The nanobody in this tutorial covers a surface of a bacterial plasmid stabilization system protein where an N-terminal strand lies beside helices, presenting hydrophobic side chains interspersed with charged ones. All structures and outcomes here are computed predictions, and none has been measured.

Target sequence: MYRLVITPNFEDDIKNFVSSHPELKEKLIKSLKELLSDPDHPSLRTHKLGNNSEWSISIDMATRIIFDIKGDEIVLIHIGTHDEVYRP

Starting binder: QVQLQESGGGLVQAGGSLRLSCAASGFYIFLGESGWYRQAPGKEREFVAAINIIDSTNYADSVKGRFTISRDNAKNTVYLQMNSLKPEDTAVYYCAAKDPRSRSEFSYWGQGTQVTVSS

A model of the two together, with the target as the first chain:
Amino acid sequence: MYRLVITPNFEDDIKNFVSSHPELKEKLIKSLKELLSDPDHPSLRTHKLGNNSEWSISIDMATRIIFDIKGDEIVLIHIGTHDEVYRP
Amino acid sequence: QVQLQESGGGLVQAGGSLRLSCAASGFYIFLGESGWYRQAPGKEREFVAAINIIDSTNYADSVKGRFTISRDNAKNTVYLQMNSLKPEDTAVYYCAAKDPRSRSEFSYWGQGTQVTVSS
Repeated sequence: MYRLVITPNFEDDIKNFVSSHPELKEKLIKSLKELLSDPDHPSLRTHKLGNNSEWSISIDMATRIIFDIKGDEIVLIHIGTHDEVYRP
Repeated sequence: QVQLQESGGGLVQAGGSLRLSCAASGFYIFLGESGWYRQAPGKEREFVAAINIIDSTNYADSVKGRFTISRDNAKNTVYLQMNSLKPEDTAVYYCAAKDPRSRSEFSYWGQGTQVTVSS
């Protein structure tokens, strides 16, 4: 089973996300539990991004989490809408 | 700034129940493991219970079957339901949390709440 770690960017993103989208908090929590248990679960729509080692899952049609897999750790990097997570 | 604040302690007769609460601010408890430790006068602090992000729980043998840890992610709060209390459960109870940015031990601690169980 994977362990969860976050980056400073994710800490900032999650604060903004939960404040702006309180109705999605439970879906976020469910997605994180599923990601740690089974990253390949179809509801997550997991896929690898571009040429880097980063991955993406979808919380809903508009919201994504960007993460990296390092050994037995899943490192959360960004959460937000498409425009928010793919900006520098 | 991360803060953990315990409440719900007090004086109770043996066989009674108490529910402790630990409200977190400055981070979301659903991003990491949270738990409870306790320290009786003259003793070392000891583990009581923990809950991780996927709701898997772990308990000290001395409290199994009597204590239940739970979490309310909406309120950013961890609870310890203590039933069938014994005088041996008398201690200051501390809420603790792991920093999800760290791969190490429990890094955040509350100030503690006194639980006293009279015979």

Numbering runs sequentially along each chain, without an antibody scheme. At the start, the binder's CDR1 loop lies against the helices, CDR2 reaches the target's Leu4, Lys33 and Leu36, and CDR3 meets the strand at the target's Val5 and Ile6. Each trial makes substitutions in the working design, the best binder so far.

Trial 1. Does changing phenylalanine 30 to isoleucine and arginine 103 to lysine hurt or help?

Result: It greatly hurts predicted binding. The binder's Phe30, in CDR1, nestles among the target's Lys25, Leu28, Ile29 and Leu32, while its Arg103, in CDR3, touches target Val5 and forms a salt bridge with target Glu73. The variant cannot be placed reliably, so its contacts are unknown. Lysine keeps the charge, but isoleucine may fill the ring's space poorly.

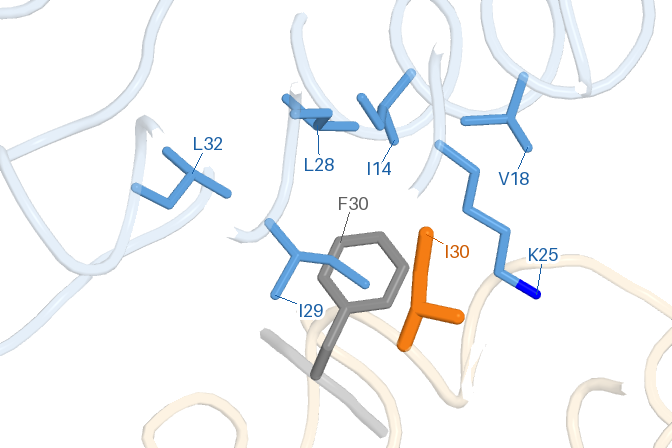
Phenylalanine 30 to isoleucine, with the old side chain gray, the new one orange, and target residues including Lys25, Leu28, Ile29 and Leu32 blue. The close-ups each come from a single predicted structure, whose polar contacts are dashed; the description keeps to bonds found in a majority of the models.

Trial 2. Does binding rise after changing tyrosine 28 to leucine and leucine 31 to aspartate?

Result: No, it is predicted to fall sharply. In the binder's CDR1, Tyr28 rests on target Val18, and Leu31 grazes the target's Leu4, Ile6, Phe10, Ile14 and Leu32. No dependable complex emerges. A charge in such oily surroundings is plausibly costly, though losing the ring may also matter.

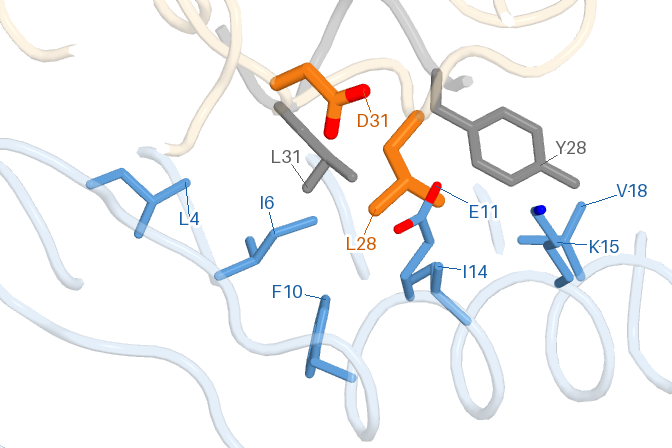
Tyrosine 28 to leucine and leucine 31 to aspartate, overlaid on the earlier pose near target Phe10, Ile14 and Val18.

Trial 3. Which way does affinity move with asparagine 52 to proline and proline 100 to methionine?

Result: Downward, in the prediction. The binder's Asn52, in CDR2, only brushes target Met1. Its Pro100, in CDR3, lies against target Ile6, and their backbones share a hydrogen bond. The new arrangement is uncertain. Proline restricts the backbone, so either substitution could reshape a loop.

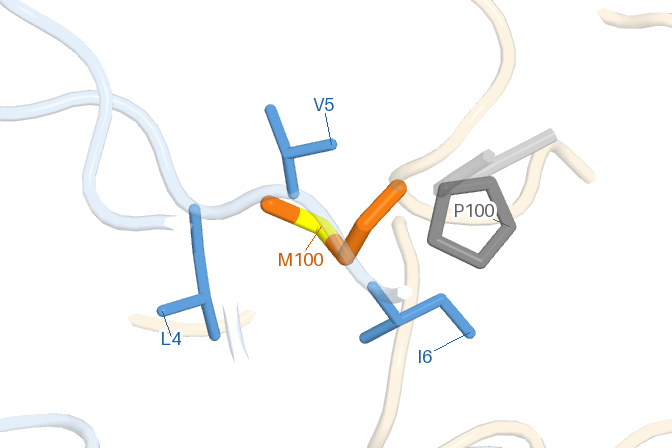
Proline 100 to methionine beside target Leu4, Val5 and Ile6.

Trial 4. Should tyrosine 28 to phenylalanine and arginine 101 to tyrosine go into an affinity-maturation round?

Result: Not as a pair; they seem to undermine predicted binding. The first removes a hydroxyl from the ring on target Val18. The second removes a CDR3 arginine that touches target Ile6 and pairs with the negative charge of target Glu11. Without a trustworthy pose, the contacts cannot tell us which matters.

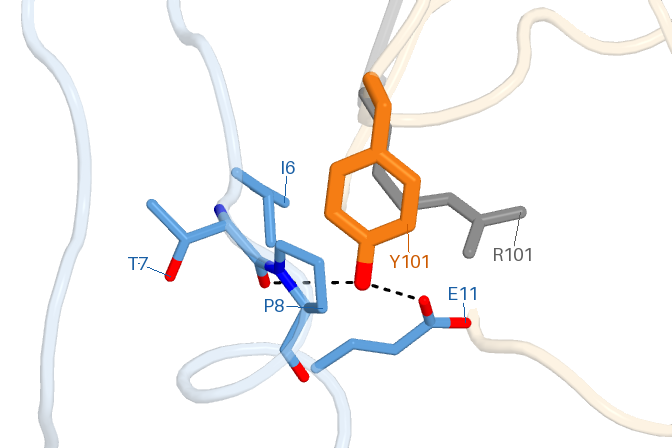
Arginine 101 to tyrosine beside target Ile6, Thr7, Pro8 and Glu11.

Trial 5. Before you order phenylalanine 30 to asparagine with leucine 31 to threonine, does the pair hurt binding?

Result: Yes, modelled binding suffers badly. Two hydrophobic CDR1 side chains, both near target Leu32, become smaller and polar, and the binder finds no clear placement. Polar groups pay a price for leaving water, which this nonpolar patch probably cannot repay. The starting binder remains the working design.

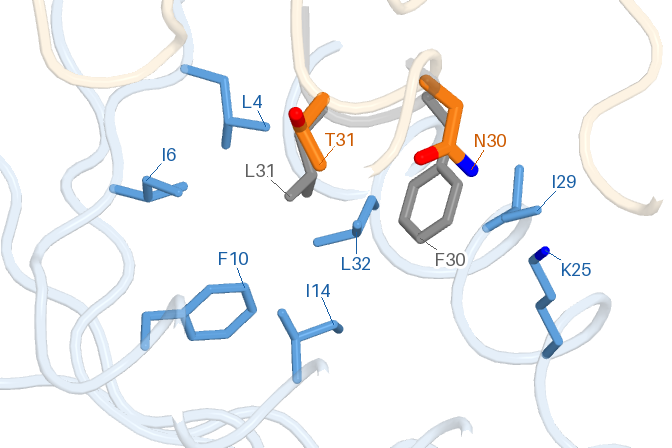
Phenylalanine 30 to asparagine and leucine 31 to threonine, overlaid on the earlier pose near target Ile14, Ile29 and Leu32.

Trial 6. Do tyrosine 28 to phenylalanine and arginine 103 to proline help or hurt?

Result: They greatly help predicted binding, and both enter the working design. The binder's Phe28 now reaches the target's Ile14 and Lys15 as well as Val18. Its Pro103 keeps the contact with target Val5 but gives up the salt bridge to target Glu73. Elsewhere, binder Phe30 and Leu31 settle against target Ile14, and binder Arg101 meets target Pro8. A ring without a hydroxyl may suit the helix better, and proline may steady CDR3, but neither effect is isolated.

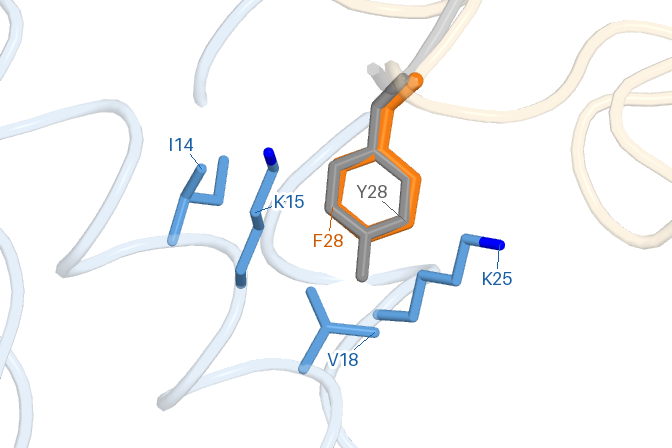
Tyrosine 28 to phenylalanine beside target Ile14, Lys15 and Val18.

Trial 7. Does binding increase with proline 100 to leucine and serine 104 to arginine?

Result: No, the prediction drops steeply. The binder's Leu100 retains both the packing and the backbone hydrogen bond with target Ile6, and its position 104, also in CDR3, makes no lasting contact before or after. Binder Phe30 loses touch with target Ile14, but the contacts do not explain so large a fall.

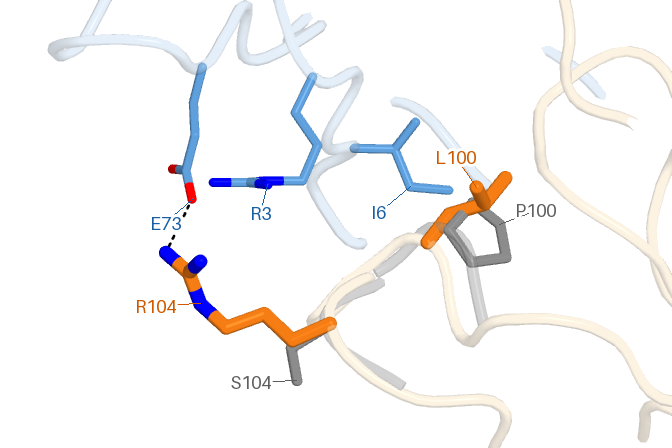
Proline 100 to leucine and serine 104 to arginine, with target Arg3, Ile6 and Glu73.

Trial 8. Where does affinity go with phenylalanine 30 to tryptophan and arginine 101 to glutamate?

Result: Far downward, as computed. The variant has no reliable pose, but chemistry suggests two difficulties. Tryptophan may be too bulky for the space by target Leu28 and Leu32, and glutamate replaces the salt bridge partner of target Glu11 with a like charge.

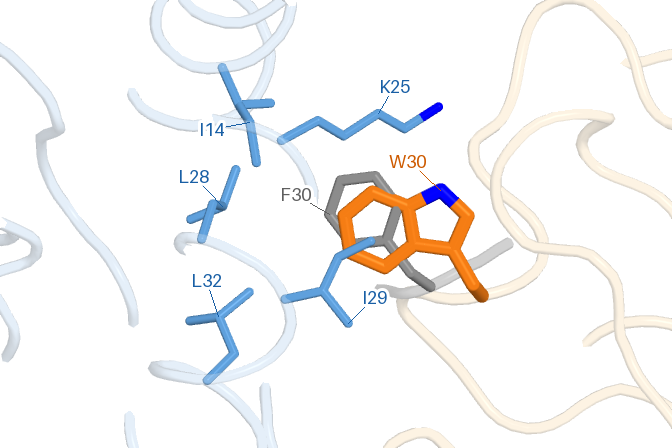
Phenylalanine 30 to tryptophan, overlaid on the earlier pose among target Ile14, Lys25, Leu28, Ile29 and Leu32.

Trial 9. Do phenylalanine 30 to valine and arginine 101 to lysine belong in a maturation round?

Result: No; they are expected to weaken binding severely. Lysine could in principle still pair with target Glu11, whereas valine offers the target's helices much less surface than phenylalanine. Lost packing is a reasonable guess, though the new contacts cannot be established.

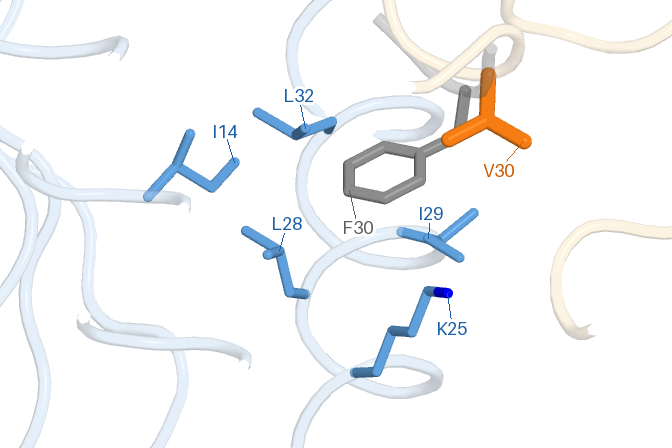
Phenylalanine 30 to valine, overlaid on the earlier pose near target Lys25, Leu28, Ile29 and Leu32.

Trial 10. Before proline 100 to arginine and arginine 101 to tyrosine go on the order sheet, do they harm binding?

Result: No, the prediction is essentially neutral, and the working design stays unchanged. The binder's Arg100 keeps the backbone hydrogen bond and packing with target Ile6 and takes over the salt bridge to target Glu11. Its Tyr101 lies along the target's Ile6, Thr7, Pro8 and Glu11, hydrogen bonding to the last. The backbone of binder Gly26 also gains a hydrogen bond to target Lys15. Trial 4 introduces the same tyrosine without a replacement charge, so the neighboring arginine may be compensating here.

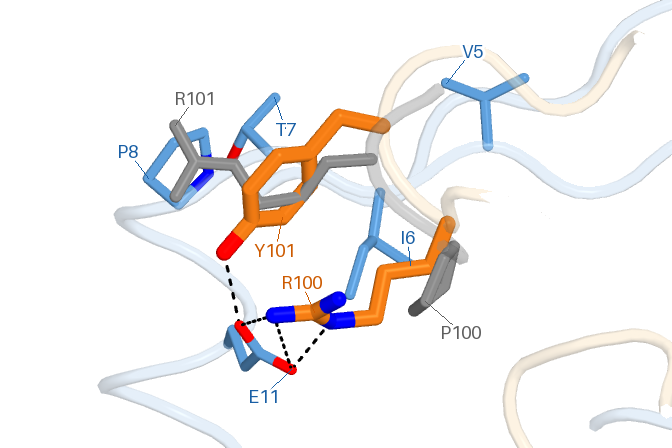
Proline 100 to arginine and arginine 101 to tyrosine beside target Ile6, Thr7, Pro8 and Glu11.

Trial 11. Is binding helped or hurt by phenylalanine 30 to leucine and isoleucine 53 to tryptophan?

Result: It is badly hurt in the model. In CDR2, the binder's Trp53 keeps isoleucine's contacts with target Leu4 and Leu36 and adds target Leu32. Binder Leu30, however, only skims target Lys25. The binder's Phe28 leaves target Ile14 and Val18, while its Phe27 moves onto target Ile14 and Lys25. CDR1 appears to slip from its seat, which either substitution could cause.

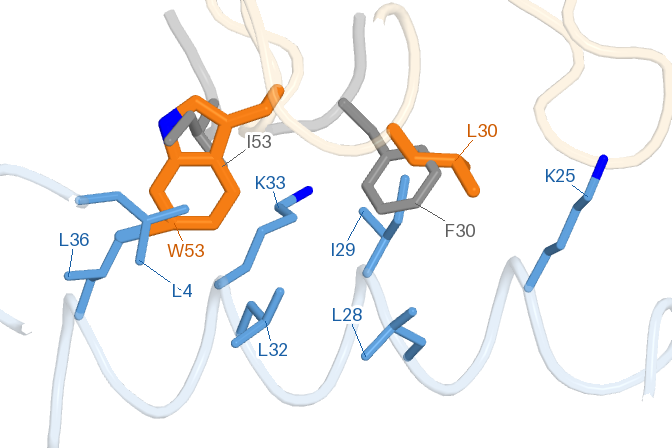
Phenylalanine 30 to leucine and isoleucine 53 to tryptophan, with target Leu4, Lys25, Leu32 and Leu36.

Trial 12. Does binding rise with phenylalanine 30 to threonine and arginine 101 to tyrosine?

Result: No, computed binding falls a long way. No convincing complex forms in the model. The pair removes both the ring that sits against the target's helices and the charge that pairs with target Glu11, probably loosening two parts of the interface at once.

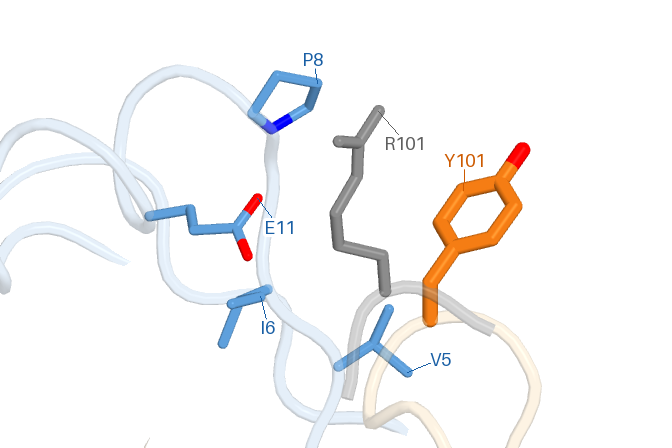
Arginine 101 to tyrosine, overlaid on the earlier pose near target Val5, Ile6, Pro8 and Glu11.

Trial 13. In which direction do leucine 31 to isoleucine and aspartate 55 to glycine move affinity?

Result: Predicted affinity moves sharply downward. In the working design, binder Leu31 touches target Ile14, and binder Asp55, in CDR2, forms a salt bridge with target Lys33. The variant's placement is unresolved. Glycine removes the charge and may loosen the loop, while isoleucine branches closer to the backbone and may fit differently.

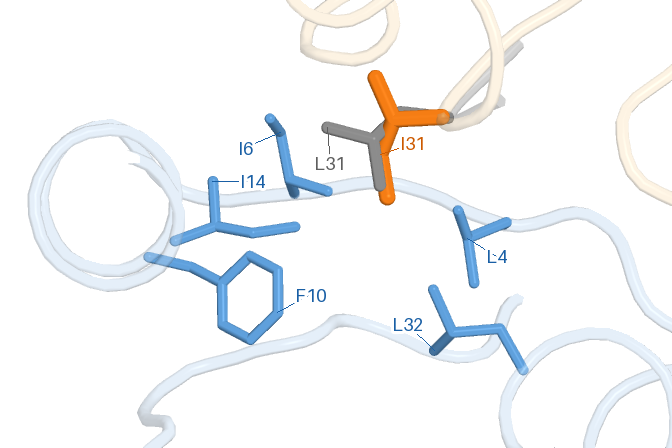
Leucine 31 to isoleucine among target Leu4, Ile6, Phe10, Ile14 and Leu32.

Trial 14. Should a maturation round include phenylalanine 28 to proline and isoleucine 54 to leucine?

Result: No; together they seem to undermine modelled binding heavily. Proline removes the ring covering the target's Ile14, Lys15 and Val18, and could distort CDR1. Leucine reshapes a CDR2 side chain that rests on the target's Met1, Lys33 and Leu36. With no credible pose, neither can be singled out.

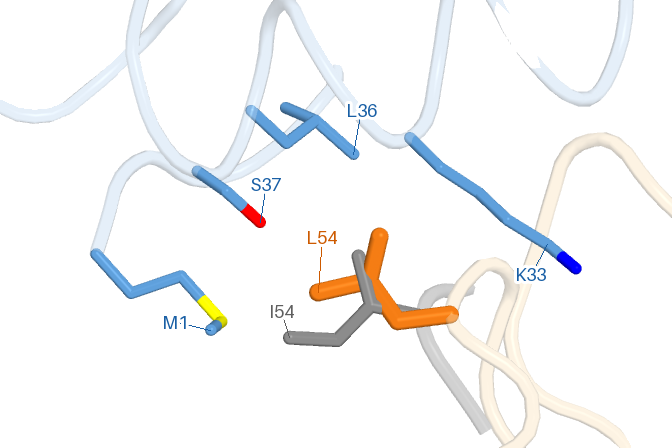
Isoleucine 54 to leucine beside target Met1, Lys33, Leu36 and Ser37.

Trial 15. Before you order serine 34 to methionine with isoleucine 53 to valine, does binding suffer?

Result: No, predicted binding improves, and both join the working design. The binder's Val53, though smaller, still touches target Leu4 and Leu36. Its position 34, in CDR1, has no consistent target contact as serine or methionine, and its Phe30 and Leu31 lose their packing against target Ile14. The contacts do not explain the gain, although methionine might support the loops from within the binder.

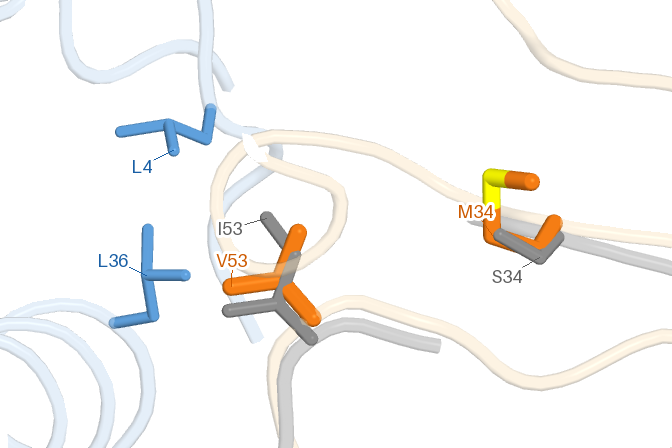
Serine 34 to methionine and isoleucine 53 to valine, with target Leu4 and Leu36.

Trial 16. Does changing proline 100 to tryptophan and arginine 101 to aspartate hurt or help?

Result: It hurts predicted binding severely. Both original binder residues lie against target Ile6, and the variant cannot be positioned with confidence. Tryptophan may crowd the strand, and aspartate may repel target Glu11, as suggested for glutamate in trial 8.

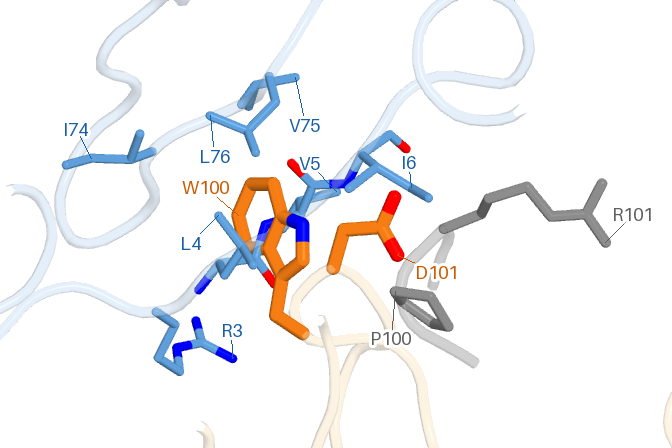
Proline 100 to tryptophan and arginine 101 to aspartate, overlaid on the earlier pose near target Leu4, Val5 and Ile6.

The best design overall comes from trial 15 and carries tyrosine 28 to phenylalanine, serine 34 to methionine, isoleucine 53 to valine and arginine 103 to proline. Its interface is modelled with confidence, and its predicted binding is far better than the starting binder's.

Final binder: QVQLQESGGGLVQAGGSLRLSCAASGFFIFLGEMGWYRQAPGKEREFVAAINVIDSTNYADSVKGRFTISRDNAKNTVYLQMNSLKPEDTAVYYCAAKDPRSPSEFSYWGQGTQVTVSS

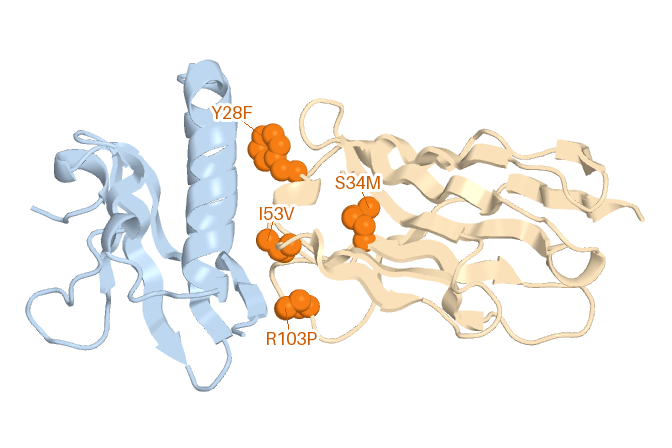
The whole final complex, with the target pale blue, the binder pale orange and the side chains that differ from the start as orange spheres.

What does this target want from a binder? Along its helices, the predictions favor two phenylalanines: binder Phe28 against the target's Ile14, Lys15 and Val18, and binder Phe30 among the target's Lys25, Leu28, Ile29 and Leu32. Every replacement of Phe30 or its neighbor Leu31 fares far worse, though always alongside another substitution. In CDR2, they favor compact hydrophobic side chains at positions 53 and 54 around target Leu36, with an aspartate at 55 facing target Lys33. The binder's framework Asn73 adds a hydrogen bond with target Lys25 and touches target Ile29.

Along the strand, the predictions favor a backbone hydrogen bond from binder position 100 to target Ile6, and an arginine within reach of target Glu11, either at 101 or at 100 beside a tyrosine. Binder Pro103 on target Val5 fits the best design, and the salt bridge to target Glu73 appears dispensable. The predictions argue against variants with polar residues at binder positions 30 and 31 or acidic ones at 101, and against assuming that one hydrophobic side chain can stand in for another.